Interviewer: The target is a DinB family protein from Terrabacteria group bacterium ANGP1: MGRMAQEQHWDGGRSTKGAGGRMDARTFVTYMLGVSHDRLREAVDGVSETDARRVLAGRLTPIIWQVGHLALVDGIYVRRAGGDSPVPARYAELFKQGSGGEQDYPPLPEVWNVFGTTHRALIDRAGGADYQAAVDAPSYKTVGEMLMYSSYHRGYHIGKIMTLRSLLGKAVVR

The starting antibody Fv, numbered sequentially along its heavy (H:) and light (L:) chains, is: VH: QVQLKQSGPGLVQPGGSLSITCTVSGFSLTKFAVHWVRQSPGKGLEWLGVIFSRGNTKYNTPFTSRLSINKDNSKSQVFFKMNSLQSNDTAIYYCARSDVDYTYDLDYWGQGTLVTVSA VL: DIQMTQSPVILSVSPGERVSFSCRASQSIIDALHWYQQRTNGSPRLLIKYTSIPESGIPSRFSGSGSGTDFTLSINSVESEDIADYYCQQGKDLPLTFGAGTKLELK

Predicted structure:
């Protein structure tokens, strides 16, 4: 397919390999973090504090928990990628897996700001981290795998937020 | 009830080895991290290392060459071993629990093990 | 490593007085500051986590405040059972580090 010759030049080599047109892992991760950030912003846009806190069907974790949980977990990704997490430690009580439900949550704009600051730190690590560094986690074994996994994790919770908005009769117009 | 119980006090000769077993109850080692902290008059409270719920460890830099932390999840036991003790390693050694991967507040502590390194 | 500095070394107060313990971190730890009480012959006991959140069972006279690098533990009306050493600890980064402690004693 588009391989045009080059230098080292026998056997599939590497003629003209290099920059230009190819998407490397850092570019892919950075792009996906940007897209998922925008999708999350759209998913939370216009959500009232009352709606953000609703526990629908008596058991569904509320929209504000989904946003805070993304901030908490992205903060873990920042640390594992060698960065400094800006997430307040109290988020571990409010937003860890298994928490949720009715709680005294911070205001949604405050939680959004923590997510935004953490997102910028994660973008910095997407550019500067050692993707081959080991990470001891069930779902990924290197920093590169973790950073790719982060977009899936965001998509999962964005999907939950969109569903909750639909149940509230406030679906996001695409 | 959450408890951490430590094996009893030790007297160690210079150059010797220290082993302490921390037996936990009321929680699973697969869901919490266990830290080791010692307390001495000269250095106060000093963090030594941690074993995380998944079994990976992190040691404070001065101790990396002589400290080993292991566990047996099925027996609810954490094993602390330190080699090459000298007189300045005389301290009370504690095991303490933290939540996994998020914060390092040490919410439950063992009773402490007094370790004396005789000159 | 993040250095934790406590002051004063000793607080001597009368029962019923308000007392404050100071803790400073060498760099920002946001809110990842924890306070411990240690009575004579006892292990450290977690009092306040994340700067201001009391553990279950901690009397309401204990409170914590601060952010970034400067933190305060307060007892608004000291009781005799509060005689102990008090330590701050940062939980932001490994290695965990503790202040040198403040001894609370009654006059």
């Amino acid at each position: 397919m588009g391989r045009m010759a080059q230098e080292q030049h026998w056997d599939g080599g590497r003629s003209t390999k290099g920059a230009g047109g190819r998407m490397d892992a850092r570019t892919f991760v950075t792009y996906m973090l940007g897209v998922s950030h925008d999708r999350l912003r759209e998913a939370v846009d216009g959500v009232s504090e009352t709606d953000a806190r609703r526990v629908l069907a008596g058991r569904l974790t509320p929209i504000i928990w989904q946003v805070g949980h993304l901030a908490l977990v992205d903060g873990i990704y920042v640390r594992r990628a060698g960065g400094d997490s800006p997430v307040p430690a109290r988020y571990a009580e409010l937003f860890k897996q298994g928490s949720g439900g009715e709680q005294d949550y911070p205001p949604l704009p405050e939680v959004w700001n923590v997510f935004g600051t953490t997102h910028r730190a994660l973008i910095d690590r997407a550019g500067g981290a050692d993707y081959q560094a080991a990470v001891d986690a069930p779902s990924y074994k290197t920093v590169g795998e973790m950073l790719m996994y982060s977009s899936y994790h965001r998509g999962y919770h964005i999907g939950k937020i969109m569903t909750l908005r639909s149940l509230l009769g406030k679906a996001v117009v695409r | 009830q959450v408890q951490l119980k430590q094996s009893g006090p030790g007297l160690v000769q210079p150059g010797g080895s220290l082993s302490i077993t921390c037996t936990v109850s009321g929680f699973s080692l697969t869901k919490f991290a266990v830290h080791w902290v010692r307390q001495s008059p000269g250095k106060g409270l000093e963090w030594l290392g941690v074993i995380f719920s998944r079994g990976n460890t992190k040691y404070n830099t001065p101790f990396t060459s002589r400290l080993s932390i292991n566990k047996d999840n099925s027996k609810s036991q954490v094993f602390f071993k330190m080699n090459s003790l000298q007189s300045n390693d005389t301290a009370i050694y504690y095991c303490a629990r933290s939540d996994v991967d998020y914060t390092y507040d040490l919410d439950y502590w063992g009773q402490g093990t007094l370790v004396t390194v005789s000159a | 490593d993040i250095q934790m500095t406590q002051s004063p070394v000793i607080l001597s107060v009368s029962p019923g007085e308000r007392v404050s313990f100071s803790c400073r971190a060498s760099q920002s730890i946001i809110d990842a500051l924890h306070w411990y009480q240690q009575r004579t012959n006892g292990s450290p006991r977690l009092l306040i986590k994340y700067t201001s959140i009391p553990e279950s069972g901690i009397p309401s006279r204990f409170s914590g405040s601060g952010s970034g690098t400067d933190f305060t533990l307060s007892i608004n009306s000291v009781e005799s059972e509060d005689i102990a050493d008090y330590y701050c600890q940062q939980g932001k980064d490994l290695p965990l580090t503790f202040g040198a402690g403040t001894k609370l004693e009654l006059k």

Designer: All structures and binding outcomes here are computed predictions, not assay measurements.

Interviewer: Does the H:Asn56Arg + L:Asp31Asn variant hold on as well as the start?

Designer: No, its predicted hold is far weaker, with no reliable pose. In CDR-H2, H:Asn56 only grazes the target's Asp136. In CDR-L1, L:Asp31 touches target Pro88 and Ala89, hydrogen-bonds to the backbone of Ala89 and Arg90, and salt-bridges Arg90. Losing that charge may matter, but the mutations come together.

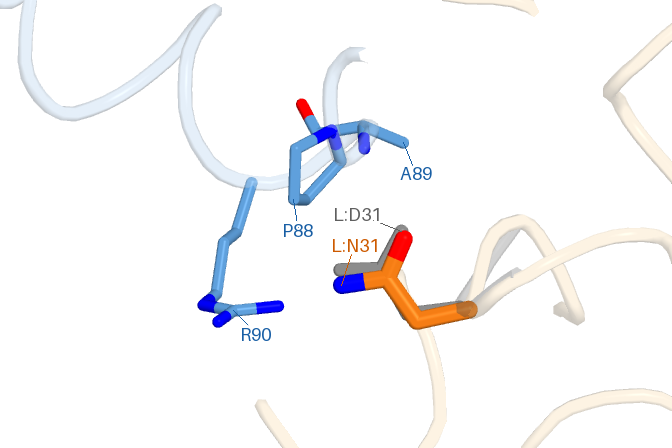
L:Asp31Asn overlaid on the earlier pose near Pro88, Ala89 and Arg90, with the old side chain gray, the new orange and target residues blue. These views use one predicted model apiece and draw its polar contacts as dashes; the text follows the consensus of the predictions, so the two can differ.

Interviewer: What does L:Asp31Tyr do to engagement?

Designer: Predicted engagement is far weaker, again without a trustworthy pose. A bulky, neutral ring probably cannot replace a small carboxylate that serves both the target backbone and Arg90.

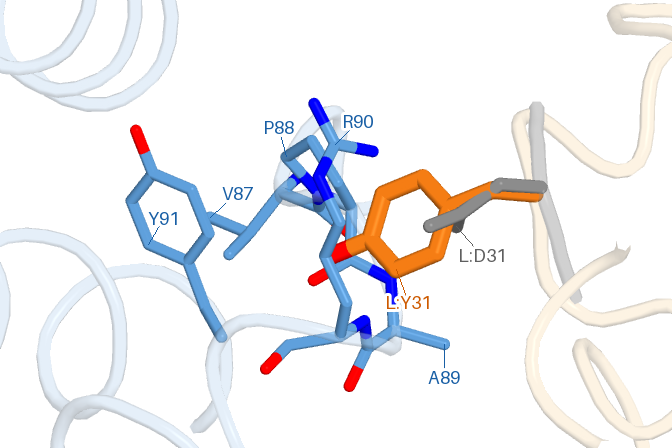
L:Asp31Tyr overlaid on the earlier pose, with target residues Val87 through Tyr91.

Interviewer: How would affinity compare with L:Ser52Asp?

Designer: It is predicted to be higher. This CDR-L2 serine has no steady contact, whereas aspartate forms a second salt bridge to target Arg90, the likely source of the gain. L:Asp31 and L:Tyr50 also add contacts with that arginine. This becomes the best design so far.

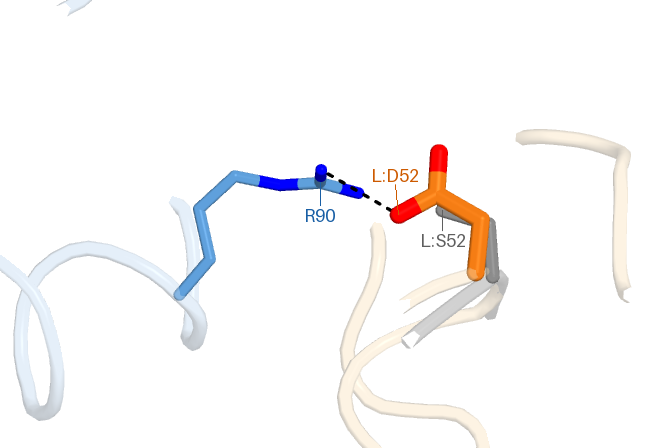
L:Ser52Asp with target Arg90.

Interviewer: Does L:Asp31Glu + L:Tyr50Asp weaken or strengthen the grip?

Designer: It greatly weakens the predicted grip, leaving the pose uncertain. Glutamate keeps the charge but may be too long for the backbone hydrogen bonds. In CDR-L2, aspartate removes a ring lying against target Ala89, Arg90 and Glu93, and could repel Glu93. Either mutation might be responsible.

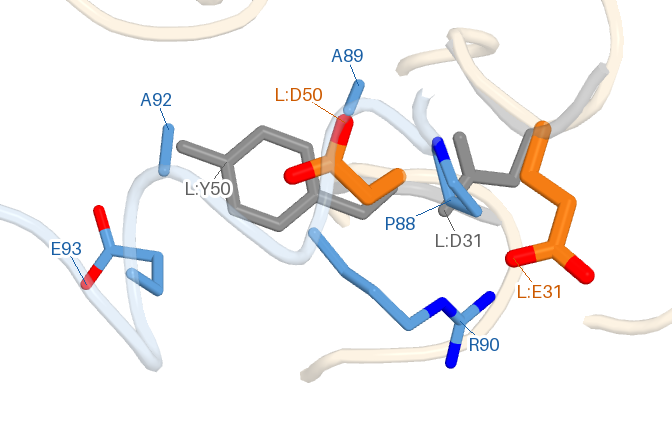
L:Asp31Glu + L:Tyr50Asp overlaid on the earlier pose, with target Pro88, Ala89, Arg90, Ala92 and Glu93.

Interviewer: Does H:Arg54Gly + H:Asp101Met weaken the interaction?

Designer: Yes, sharply, in the prediction. CDR-H2's H:Arg54 lies along target Asp136, Ala137 and Pro138 and salt-bridges Asp136, which glycine merely brushes. In CDR-H3, methionine trades a salt bridge with target Arg80 for packing on Ile76, and H:Thr103 loses Ala89. The two effects cannot be separated.

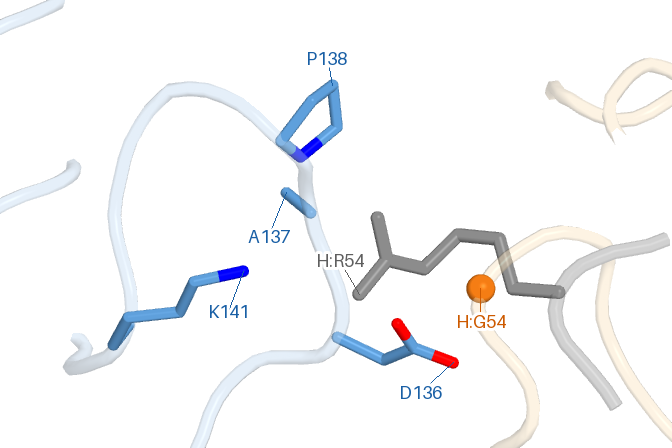
H:Arg54Gly with target Asp136, Ala137, Pro138 and Lys141.

Interviewer: What's the verdict on H:Asn56Leu + L:Tyr50His?

Designer: Favorable: stronger predicted binding. Leucine rests against target Val135 and Asp136, while H:Phe52 and H:Ser53 gain contacts with Asp136. Histidine preserves tyrosine's packing and hydrogen bonds. A snugger CDR-H2 is a plausible explanation, though neither mutation is isolated. Both carry forward into the best design so far.

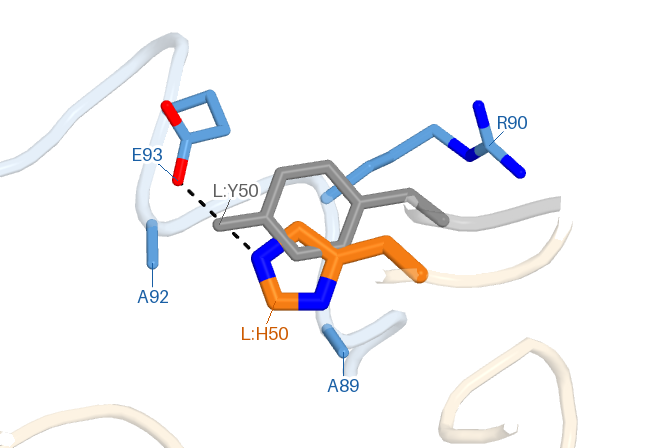
L:Tyr50His with target Ala89, Arg90, Ala92 and Glu93.

Interviewer: Does H:Gly55Phe + L:Asp31Gln hold on as well as that design?

Designer: No, the predicted hold is far poorer, and no convincing pose emerges. The backbone of H:Gly55 hydrogen-bonds to target Asp136, and phenylalanine might distort that part of CDR-H2. Glutamine, meanwhile, lengthens L:31 and removes its charge, so either could be at fault.

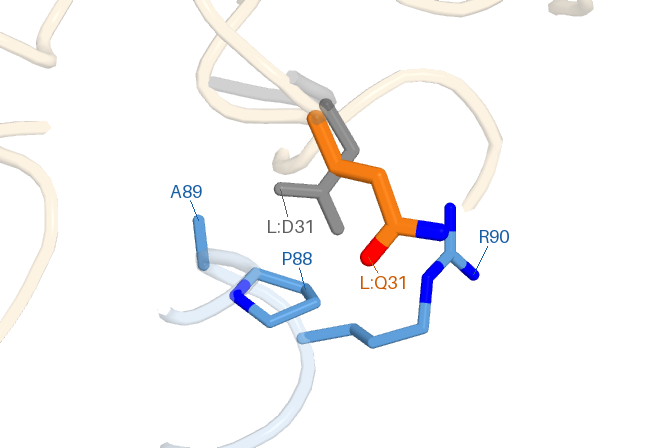
L:Asp31Gln overlaid on the earlier pose, with target Pro88, Ala89 and Arg90.

Interviewer: What consequence do you expect from H:Tyr102Thr?

Designer: Probably weaker engagement. This CDR-H3 tyrosine spans target Leu72, Ile76, Ala92 and Lys96 and hydrogen-bonds to the Gln97 backbone. Threonine reaches only Ala92, apparently too small to cover that largely nonpolar surface.

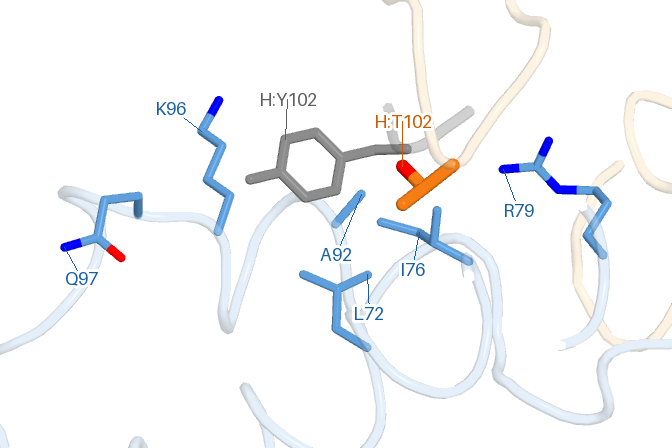
H:Tyr102Thr with target Leu72, Ile76, Arg79, Ala92, Lys96 and Gln97.

Interviewer: Imagine changing only H:Leu56Arg. How does affinity compare?

Designer: Predicted affinity is comparable. Arginine still touches target Asp136 but loses Val135, and several CDR-H2 contacts with Asp136 disappear. The contacts don't explain why this costs so little. Leucine stays, though it seems dispensable.

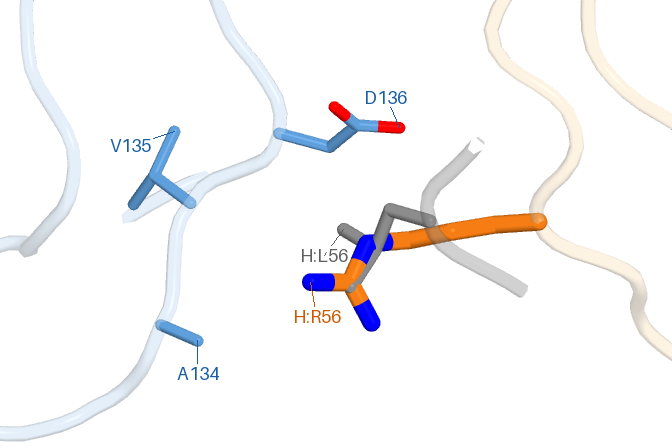
H:Leu56Arg with target Ala134, Val135 and Asp136.

Interviewer: Which way does L:Asp31Ser move the grip?

Designer: The modelled grip is much weaker, with no dependable pose. Serine is small and can hydrogen-bond, but cannot salt-bridge target Arg90. Polarity alone appears insufficient, even with L:Asp52 available.

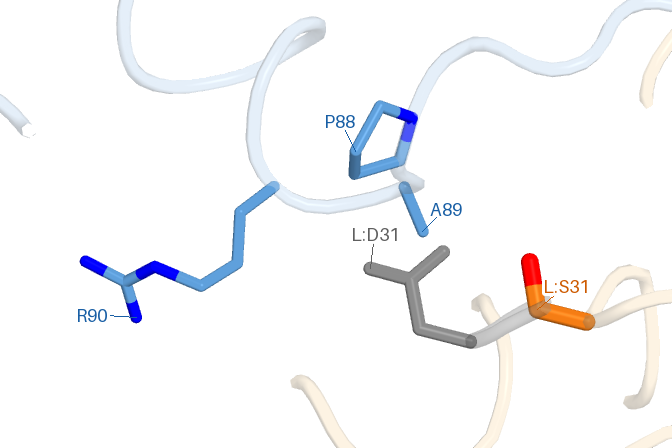
L:Asp31Ser with target Pro88, Ala89 and Arg90.

Interviewer: Does L:Asp31Val weaken the interaction?

Designer: Yes, it is predicted to weaken greatly, and the pose is again unresolved. Valine is near aspartate's size, but its side chain offers neither charge nor hydrogen bonds, which the target's Ala89 and Arg90 seem to require.

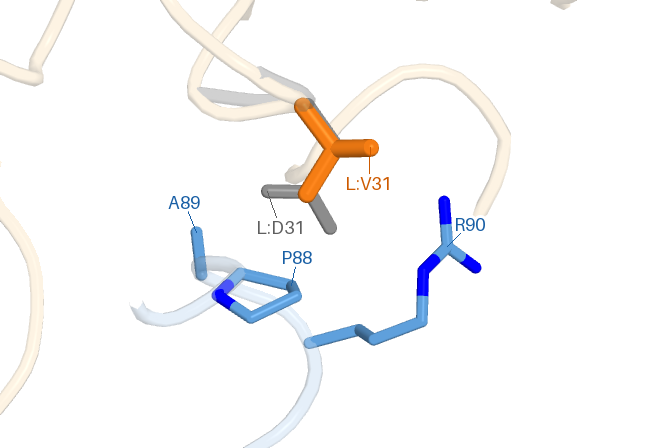
L:Asp31Val overlaid on the earlier pose, with target Pro88, Ala89 and Arg90.

Interviewer: And the verdict on H:Thr103Ser?

Designer: Indifferent: no real change in predicted binding. This CDR-H3 threonine sits against target Ala89, while serine, one methyl group smaller, just skims Ala92. That packing seems to contribute little. Threonine remains.

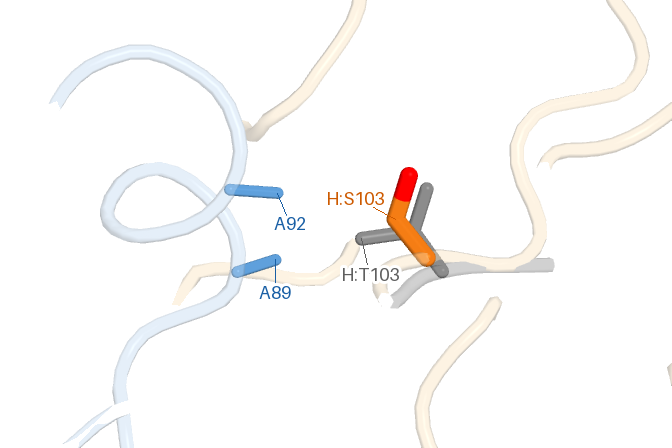
H:Thr103Ser with target Ala89 and Ala92.

Interviewer: Does the L:His50Leu variant hold on as well as the best design so far?

Designer: Yes, about as well, by prediction. Leucine keeps the packing on target Ala89, Arg90 and Glu93 but drops the hydrogen bond to Glu93. Covering this patch appears more important than having a ring or that bond. Histidine is retained.

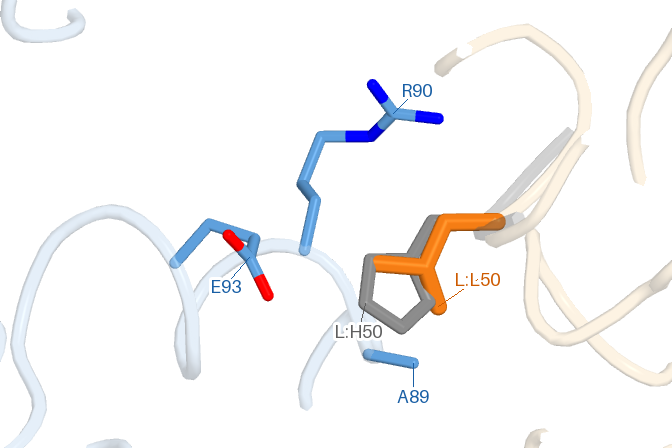
L:His50Leu with target Ala89, Arg90 and Glu93.

Interviewer: What do you predict for H:Asp101Leu?

Designer: Probably stronger engagement, and it is kept. Leucine gives up the salt bridge to target Arg80 and settles against Ala92 and Lys96. H:Tyr102 leaves those two residues and Leu72 to pack on Arg79 and Arg80, hydrogen-bonding to the latter. The rearranged packing apparently outweighs the lost charge pair.

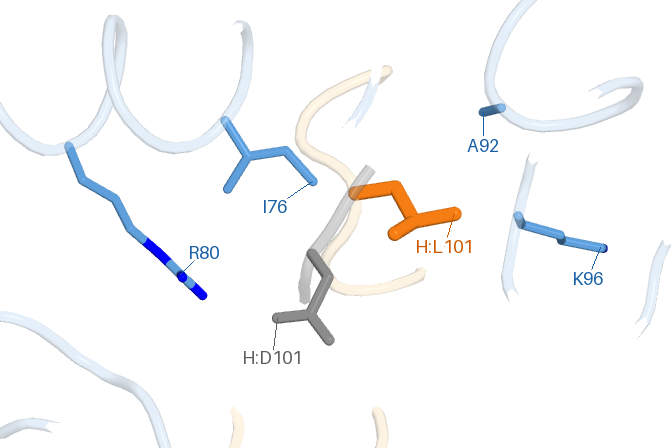
H:Asp101Leu with target Ile76, Arg80, Ala92 and Lys96.

Interviewer: Which design is best overall?

Designer: The one carrying H:Asn56Leu + H:Asp101Leu + L:Tyr50His + L:Ser52Asp. It is predicted to bind far better than the start, with a confidently modelled interface.

Its sequence is: VH: QVQLKQSGPGLVQPGGSLSITCTVSGFSLTKFAVHWVRQSPGKGLEWLGVIFSRGLTKYNTPFTSRLSINKDNSKSQVFFKMNSLQSNDTAIYYCARSDVLYTYDLDYWGQGTLVTVSA VL: DIQMTQSPVILSVSPGERVSFSCRASQSIIDALHWYQQRTNGSPRLLIKHTDIPESGIPSRFSGSGSGTDFTLSINSVESEDIADYYCQQGKDLPLTFGAGTKLELK

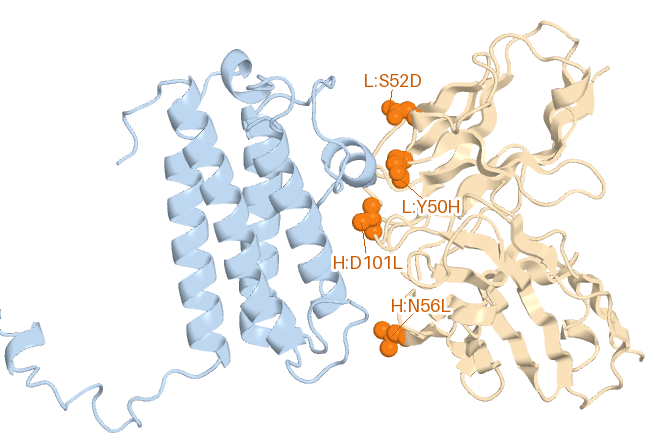
The whole final complex, with the target pale blue, the binder pale orange and mutated side chains as orange spheres.

Interviewer: What does this target want from a binder?

Designer: Above all, the predictions favor aspartate at L:31, engaging the target's Arg90 and the backbone of Ala89 and Arg90, with a second aspartate at L:52. They favor large side chains in CDR-H3: leucine at H:101 against Ala92 and Lys96, and tyrosine at H:102 against Ile76, Arg79 and Arg80. L:50 accepts histidine or leucine over Ala89 and Arg90, and H:56 and H:103 also tolerate some change.

They argue against replacing L:Asp31 or shrinking H:Tyr102. Keeping H:Arg54 and H:Gly55 beside target Asp136, and avoiding an acid at L:50, also looks prudent, though that evidence comes only from paired mutations.